# Side-chain replacements in an antibody Fv against N(4)-acetylcytidine amidohydrolase

The site on N(4)-acetylcytidine amidohydrolase from Enterobacteriaceae posed a problem of mixed chemistry. Its helices and loops placed arginines and glutamates beside aromatic and aliphatic side chains, so a binder had to cover nonpolar surface while leaving charged groups paired or exposed to water. All structures and binding outcomes here came from computational prediction, and none was measured experimentally.

Target sequence: MQPNDITFFQRFQNDILAGRKTITIRDASESHFKAGDVLRVGRFEDDGYFCTIEVTGTSTVTLDTLNEKHAQQENMSLDELKRVIAEIYPNQTQFYVIDFKCL

Starting Fv: VH: EVQLVQSGAEVKKPGSSVKVSCKASGGDFNDYNISWVRQAPGQGLEWMGVILPILGLTNYAQKFQGRVTITADESTSTAYMELSSLRSEDTAVYYCARSVFYGTGYDYWGQGTLVTVSS VL: NFMLTQPHSVSESPGKTVTISCTRSSGSIGSNYVQWYQQRPGSAPTTVIYENSKRPSGVPDRFSGSIDSSSNSASLTISGLKTEDEADYYCQSADRKKIIEVFGGGTKLTVL

The prefixes H: and L: mark the binder's heavy and light chains, and target residues have no prefix. Numbering is sequential along each chain. Each mutant was compared with the template, the best design up to that point.

## H:I54Y

Tyrosine at H:54, in CDR-H2, was inferior by the score. It kept the backbone hydrogen bond to R11 and the packing against R83, but both this position and H:L52 lost their packing against E87. The ring probably fitted the helix less well than isoleucine, and new contacts from L:R96 to D27 and Y89 did not compensate.

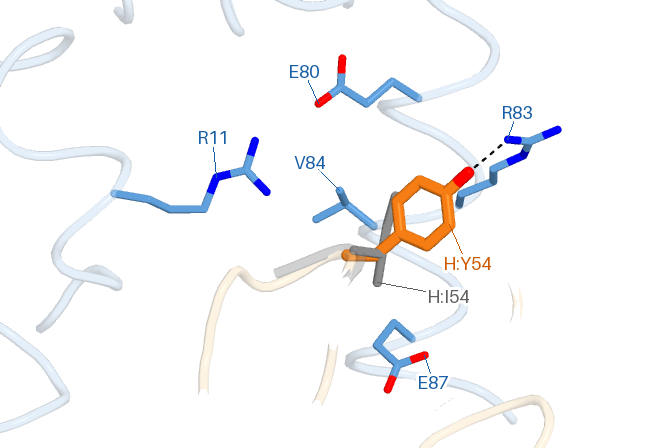
H:I54Y near R11, E80, R83, V84 and E87, with the old side chain gray, the new one orange and target residues blue. Throughout, dashed lines are the polar contacts of just the one model drawn; only those that persist from model to model count as bonds in the text.

## L:K97R

The L:K97R mutant scored about level with the template. Both side chains only grazed F44 from CDR-L3, and the positive charge was conserved. Added packing between H:I54 and E80 brought no evident benefit.

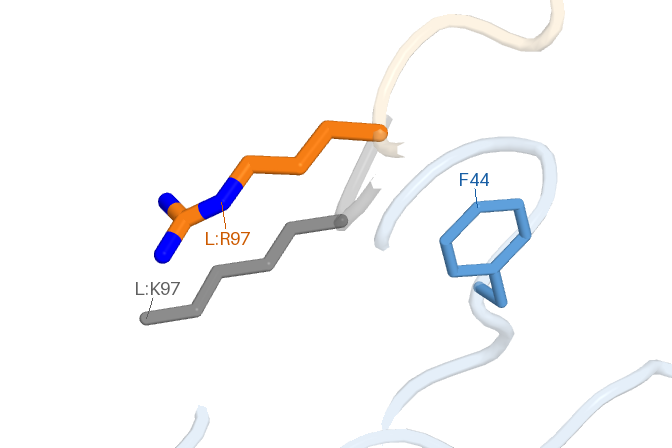
L:K97R beside target F44.

## H:V100T

Replacing H:V100 with threonine left the score essentially unchanged. This CDR-H3 valine had made marginal contact with E87, whereas the similarly shaped threonine formed a backbone hydrogen bond to R83. That bond was not enough to displace the template.

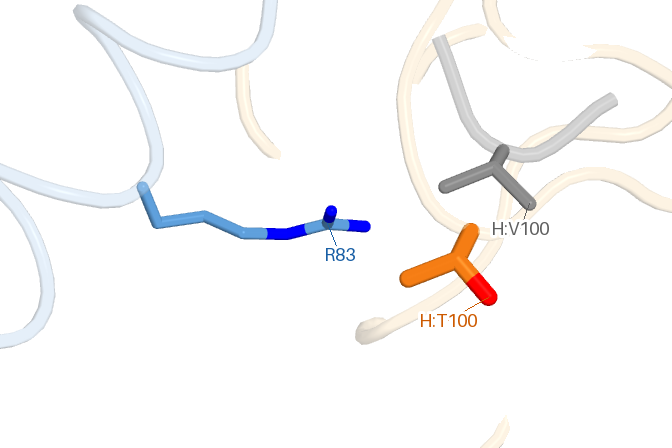
H:V100T beside target R83.

## L:E51H

L:E51H, in CDR-L2, was neutral by the score. Neither residue contacted the target consistently, which probably explained why removing the negative charge mattered little.

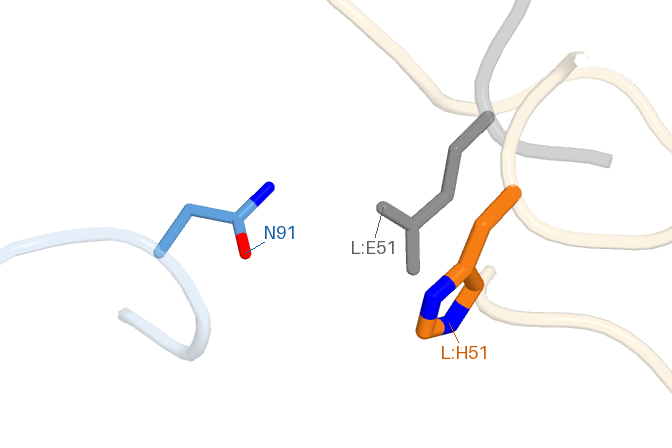
L:E51H shown with target N91.

## H:L52H

Histidine at H:52 was far inferior by the score. The CDR-H2 leucine had rested against E87, and the mutant could not be placed reliably on the target. A rigid, polar ring may have been a poor substitute for aliphatic packing.

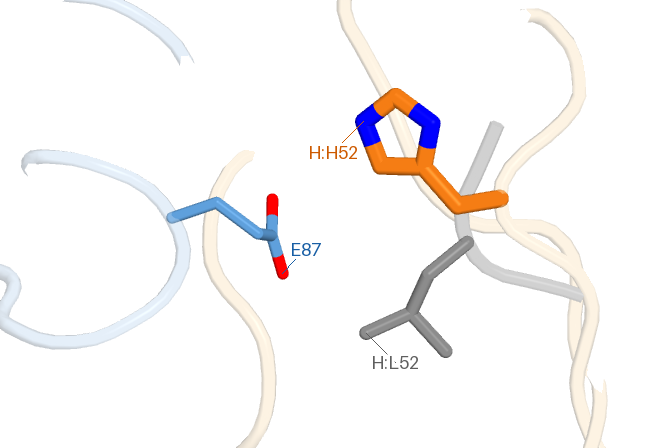
H:L52H near target E87, with the mutant laid onto the template's pose.

## H:I54H

The H:I54H mutant was inferior by the score. Isoleucine had lain against R83 and E87, while histidine gave no dependable binding geometry. Together with the tyrosine result, this suggested that the hydrocarbon stems of those charged residues suited an aliphatic partner better than a ring.

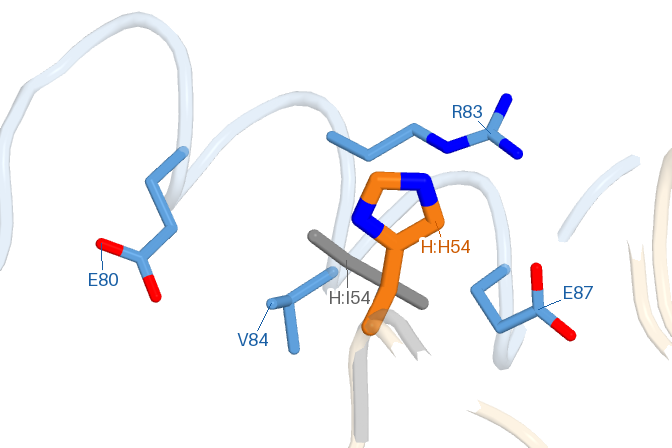
H:I54H among target E80, R83, V84 and E87.

## H:L52Y

By the score, H:L52Y was greatly inferior to the template. The leucine's contact with E87 gave way to an uncertain complex. Since histidine had also fared badly, the space at H:52 was probably too restricted for an aromatic side chain.

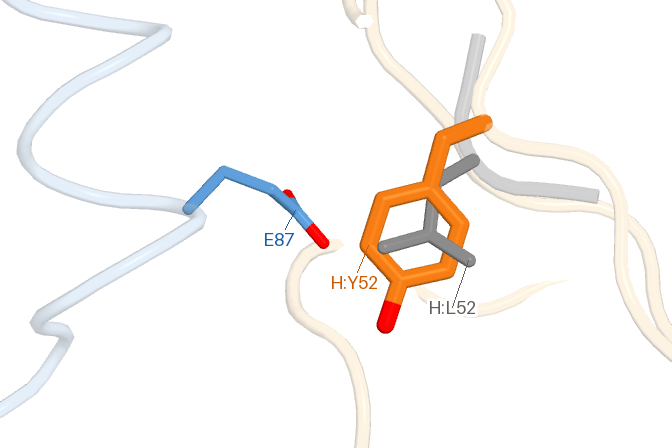
H:L52Y beside target E87.

## H:L55Y

Tyrosine in place of H:L55 proved far inferior by the score. This CDR-H2 leucine had occupied a largely nonpolar patch formed by F9, V84, E87 and I88. The mutant had no reliable pose, so crowding by the larger side chain remained an inference.

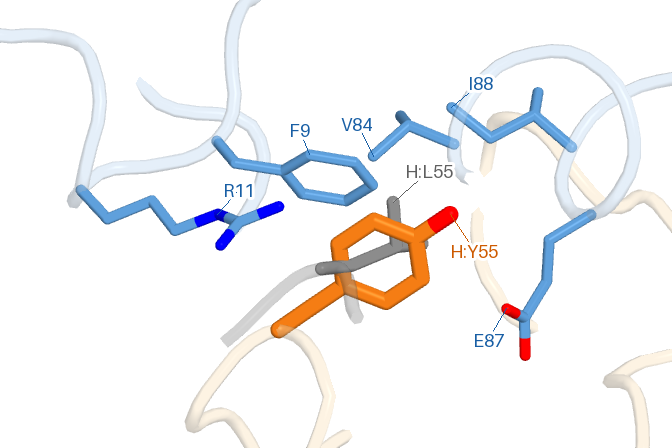
H:L55Y among target F9, R11, V84, E87 and I88.

## H:D31Q

H:D31Q made no appreciable difference to the score. The salt bridge from CDR-H1 to R83 became a backbone hydrogen bond, and H:L52 lost its packing against E87. The charge pair therefore appeared dispensable, although the template kept aspartate.

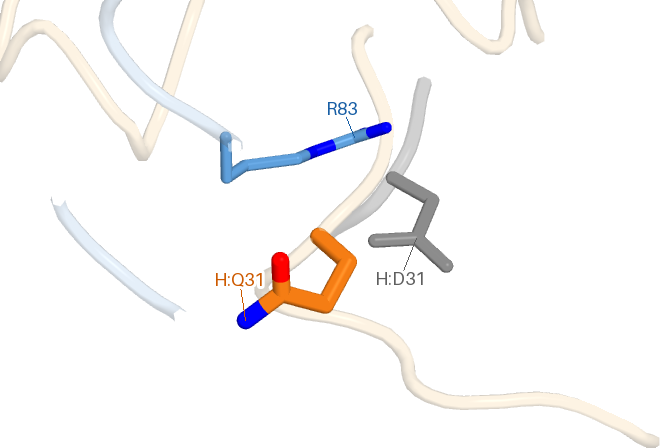
H:D31Q beside target R83.

## H:L55N

The H:L55N mutant was inferior by a wide margin in the score. Leucine's packing against F9, V84, E87 and I88 was replaced by no trustworthy arrangement. Asparagine is close to leucine in size, so the likely cost was placing a polar amide on hydrophobic surface.

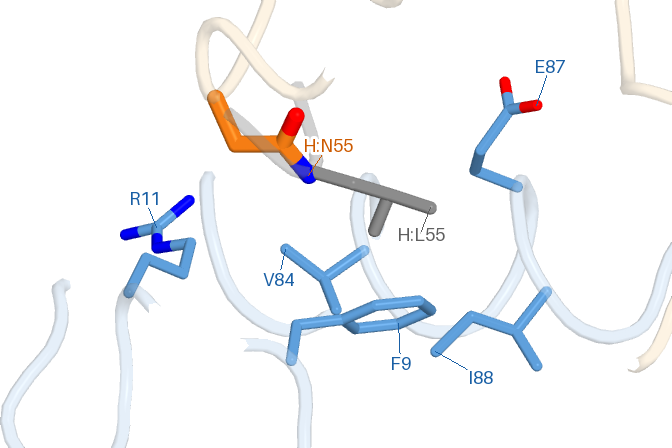
H:L55N laid onto the template's pose, with target F9, R11, V84, E87 and I88.

## H:F101S

Serine at H:101 scored on a par with phenylalanine. The CDR-H3 ring had packed against A86 and E87, whereas serine only brushed those residues and P90. Despite its size, the ring apparently contributed little to predicted binding.

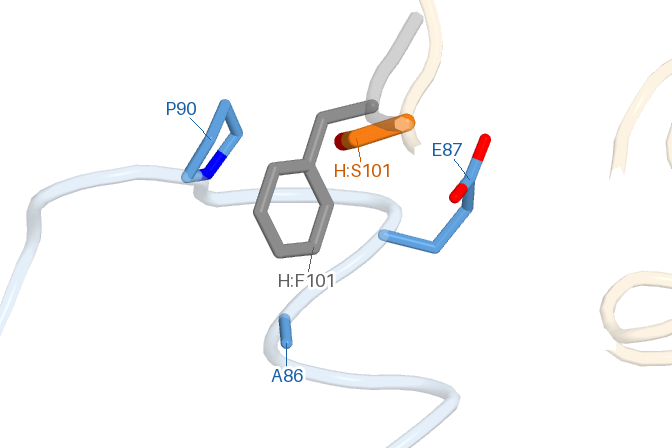
H:F101S near target A86, E87 and P90.

## H:L52I

H:L52I was superior by the score and became the template. Isoleucine packed against E87 as leucine had, while H:L55 lost its contact with V84, so the contacts did not explain the gain. Branching closer to the backbone may have suited the loop while preserving the aliphatic character that histidine and tyrosine lacked.

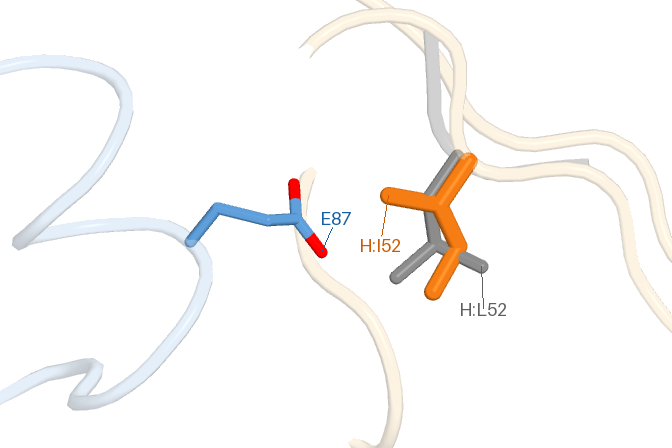
H:L52I beside target E87.

## H:G56E

Glutamate at H:56 was superior by the score and was carried forward with H:L52I. Glycine had scarcely reached R11 and E45, whereas the new CDR-H2 side chain lay against R11. Opposite charges may have reinforced this added packing, although no salt bridge was modelled.

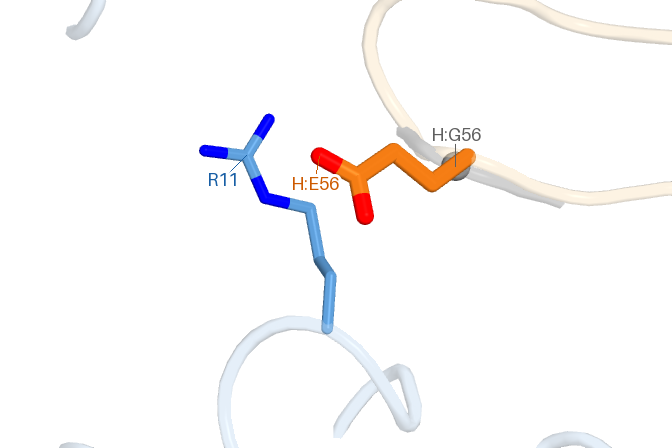
H:G56E beside target R11.

## H:T104V

The score was about the same with H:T104V, and threonine was retained. Both side chains packed against P90 from CDR-H3. Valine exchanges a hydroxyl for a methyl group, so the contact seemed to depend more on shape than on polarity.

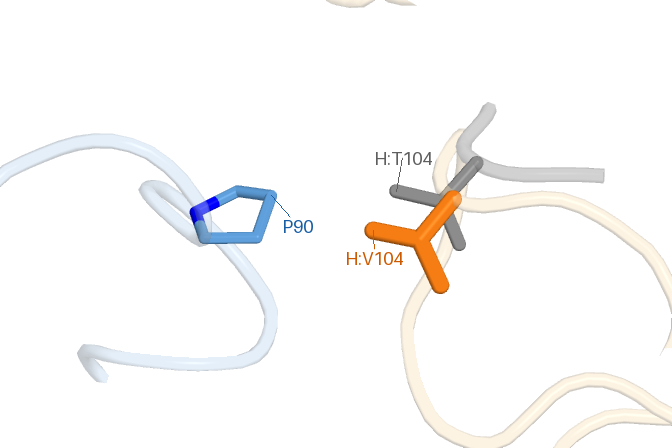
H:T104V beside target P90.

## H:L55I

Isoleucine at H:55 was inferior to leucine by the score. It still reached F9 but lost the packing against E87 and I88. Because these isomers are similarly hydrophobic, the patch appeared to need leucine's shape as well as its nonpolar character, consistent with the tyrosine and asparagine results.

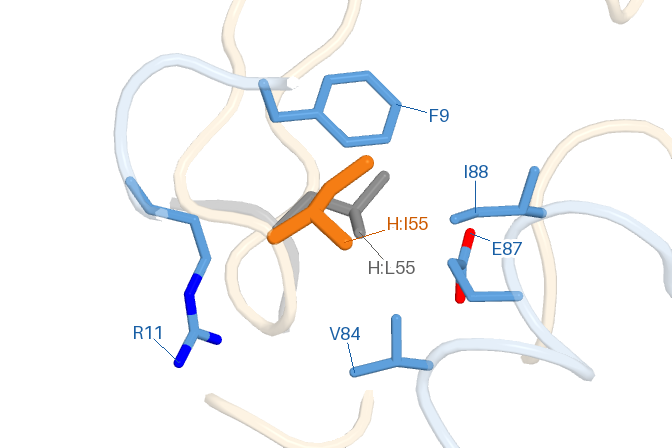
H:L55I among target F9, R11, V84, E87 and I88.

## L:R96T

L:R96T, in CDR-L3, was comparable to the template by the score and was not adopted. Threonine kept the hydrogen bond to the I88 backbone and the packing against P90. The bond to the E87 backbone was lost, as was a contact between H:F101 and P90, suggesting that neither was essential.

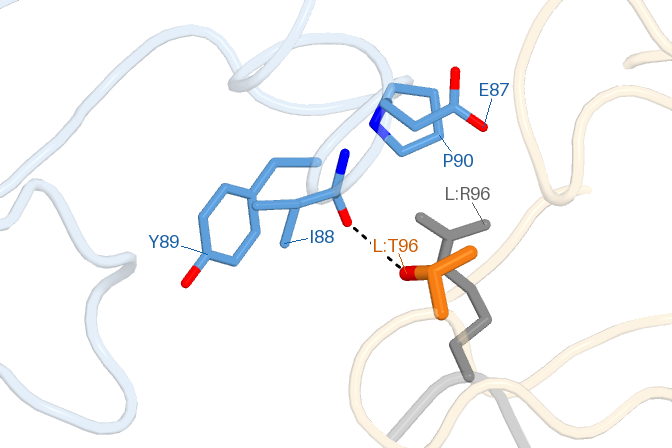
L:R96T near target E87, I88, Y89 and P90.

## H:Y102N

By the score, H:Y102N was superior, and it joined H:L52I/H:G56E in the template. The backbone hydrogen bond from this CDR-H3 position to E87 survived removal of the ring. Meanwhile, L:R96 gave up its contacts with P90 and the backbone of E87 and I88, and formed a salt bridge with D27. The smaller residue may have permitted a better arrangement of neighbouring loops. The bridge alone was an uncertain explanation, since it had also appeared in the inferior H:I54Y mutant.

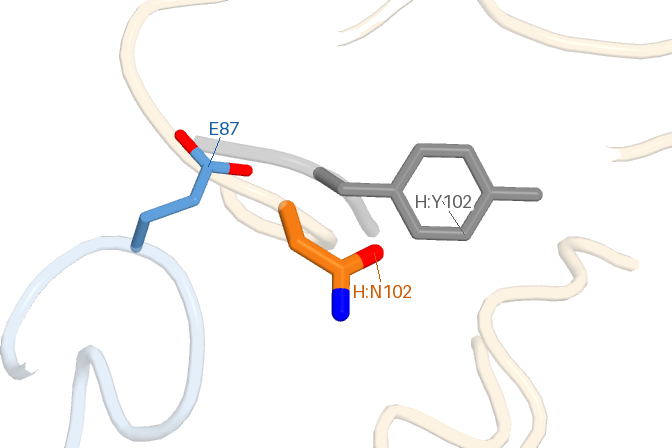
H:Y102N beside target E87.

## H:N33S

Shortening H:N33 to serine gave a mutant that was inferior by the score. Asparagine had hydrogen-bonded to E87 from CDR-H1, while serine held no lasting contact with the target. Its hydroxyl probably could not reach as far as the amide.

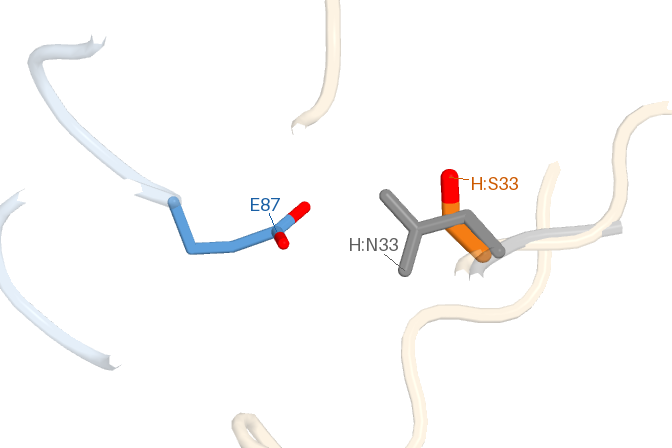
H:N33S beside target E87.

## H:L52I/H:G56E/H:Y102N

The best design overall carried H:L52I/H:G56E/H:Y102N. It was far superior to the starting Fv by the score, and its interface was predicted with confidence.

Final Fv: VH: EVQLVQSGAEVKKPGSSVKVSCKASGGDFNDYNISWVRQAPGQGLEWMGVIIPILELTNYAQKFQGRVTITADESTSTAYMELSSLRSEDTAVYYCARSVFNGTGYDYWGQGTLVTVSS VL: NFMLTQPHSVSESPGKTVTISCTRSSGSIGSNYVQWYQQRPGSAPTTVIYENSKRPSGVPDRFSGSIDSSSNSASLTISGLKTEDEADYYCQSADRKKIIEVFGGGTKLTVL

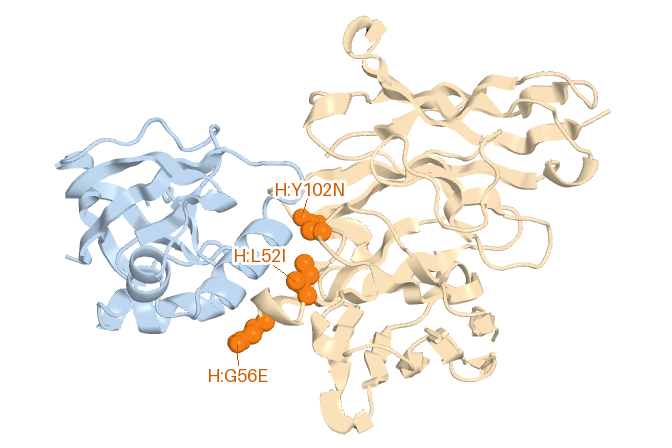
The whole final complex, with the target pale blue, the binder pale orange and the side chains that differ from the start as orange spheres.

## What the predictions favored

The predictions favored aliphatic side chains in CDR-H2 against F9 and the helix bearing R83, V84, E87 and I88. Of the residues tried, isoleucine was best at H:52 and H:54, and leucine at H:55. Around this core, they preferred glutamate at H:56 against R11, asparagine at H:33 for its hydrogen bond to E87, and asparagine over tyrosine at H:102, where the bond to E87 involved backbone. E87 thus served as both a packing surface and a polar partner.

In the final model, H:L57 and L:I99 also covered F9 and F44, L:Y33 lay against P90 and N91, and L:R96 and L:K97 paired with D27, although the value of these contacts was not isolated. The replacements tried at H:31, H:100, H:101, H:104, L:51, L:96 and L:97 were tolerated without benefit. The changes to avoid for predicted binding were rings at H:52 or H:54, a bulkier, polar or differently branched residue at H:55, and a side chain at H:33 too short to reach E87.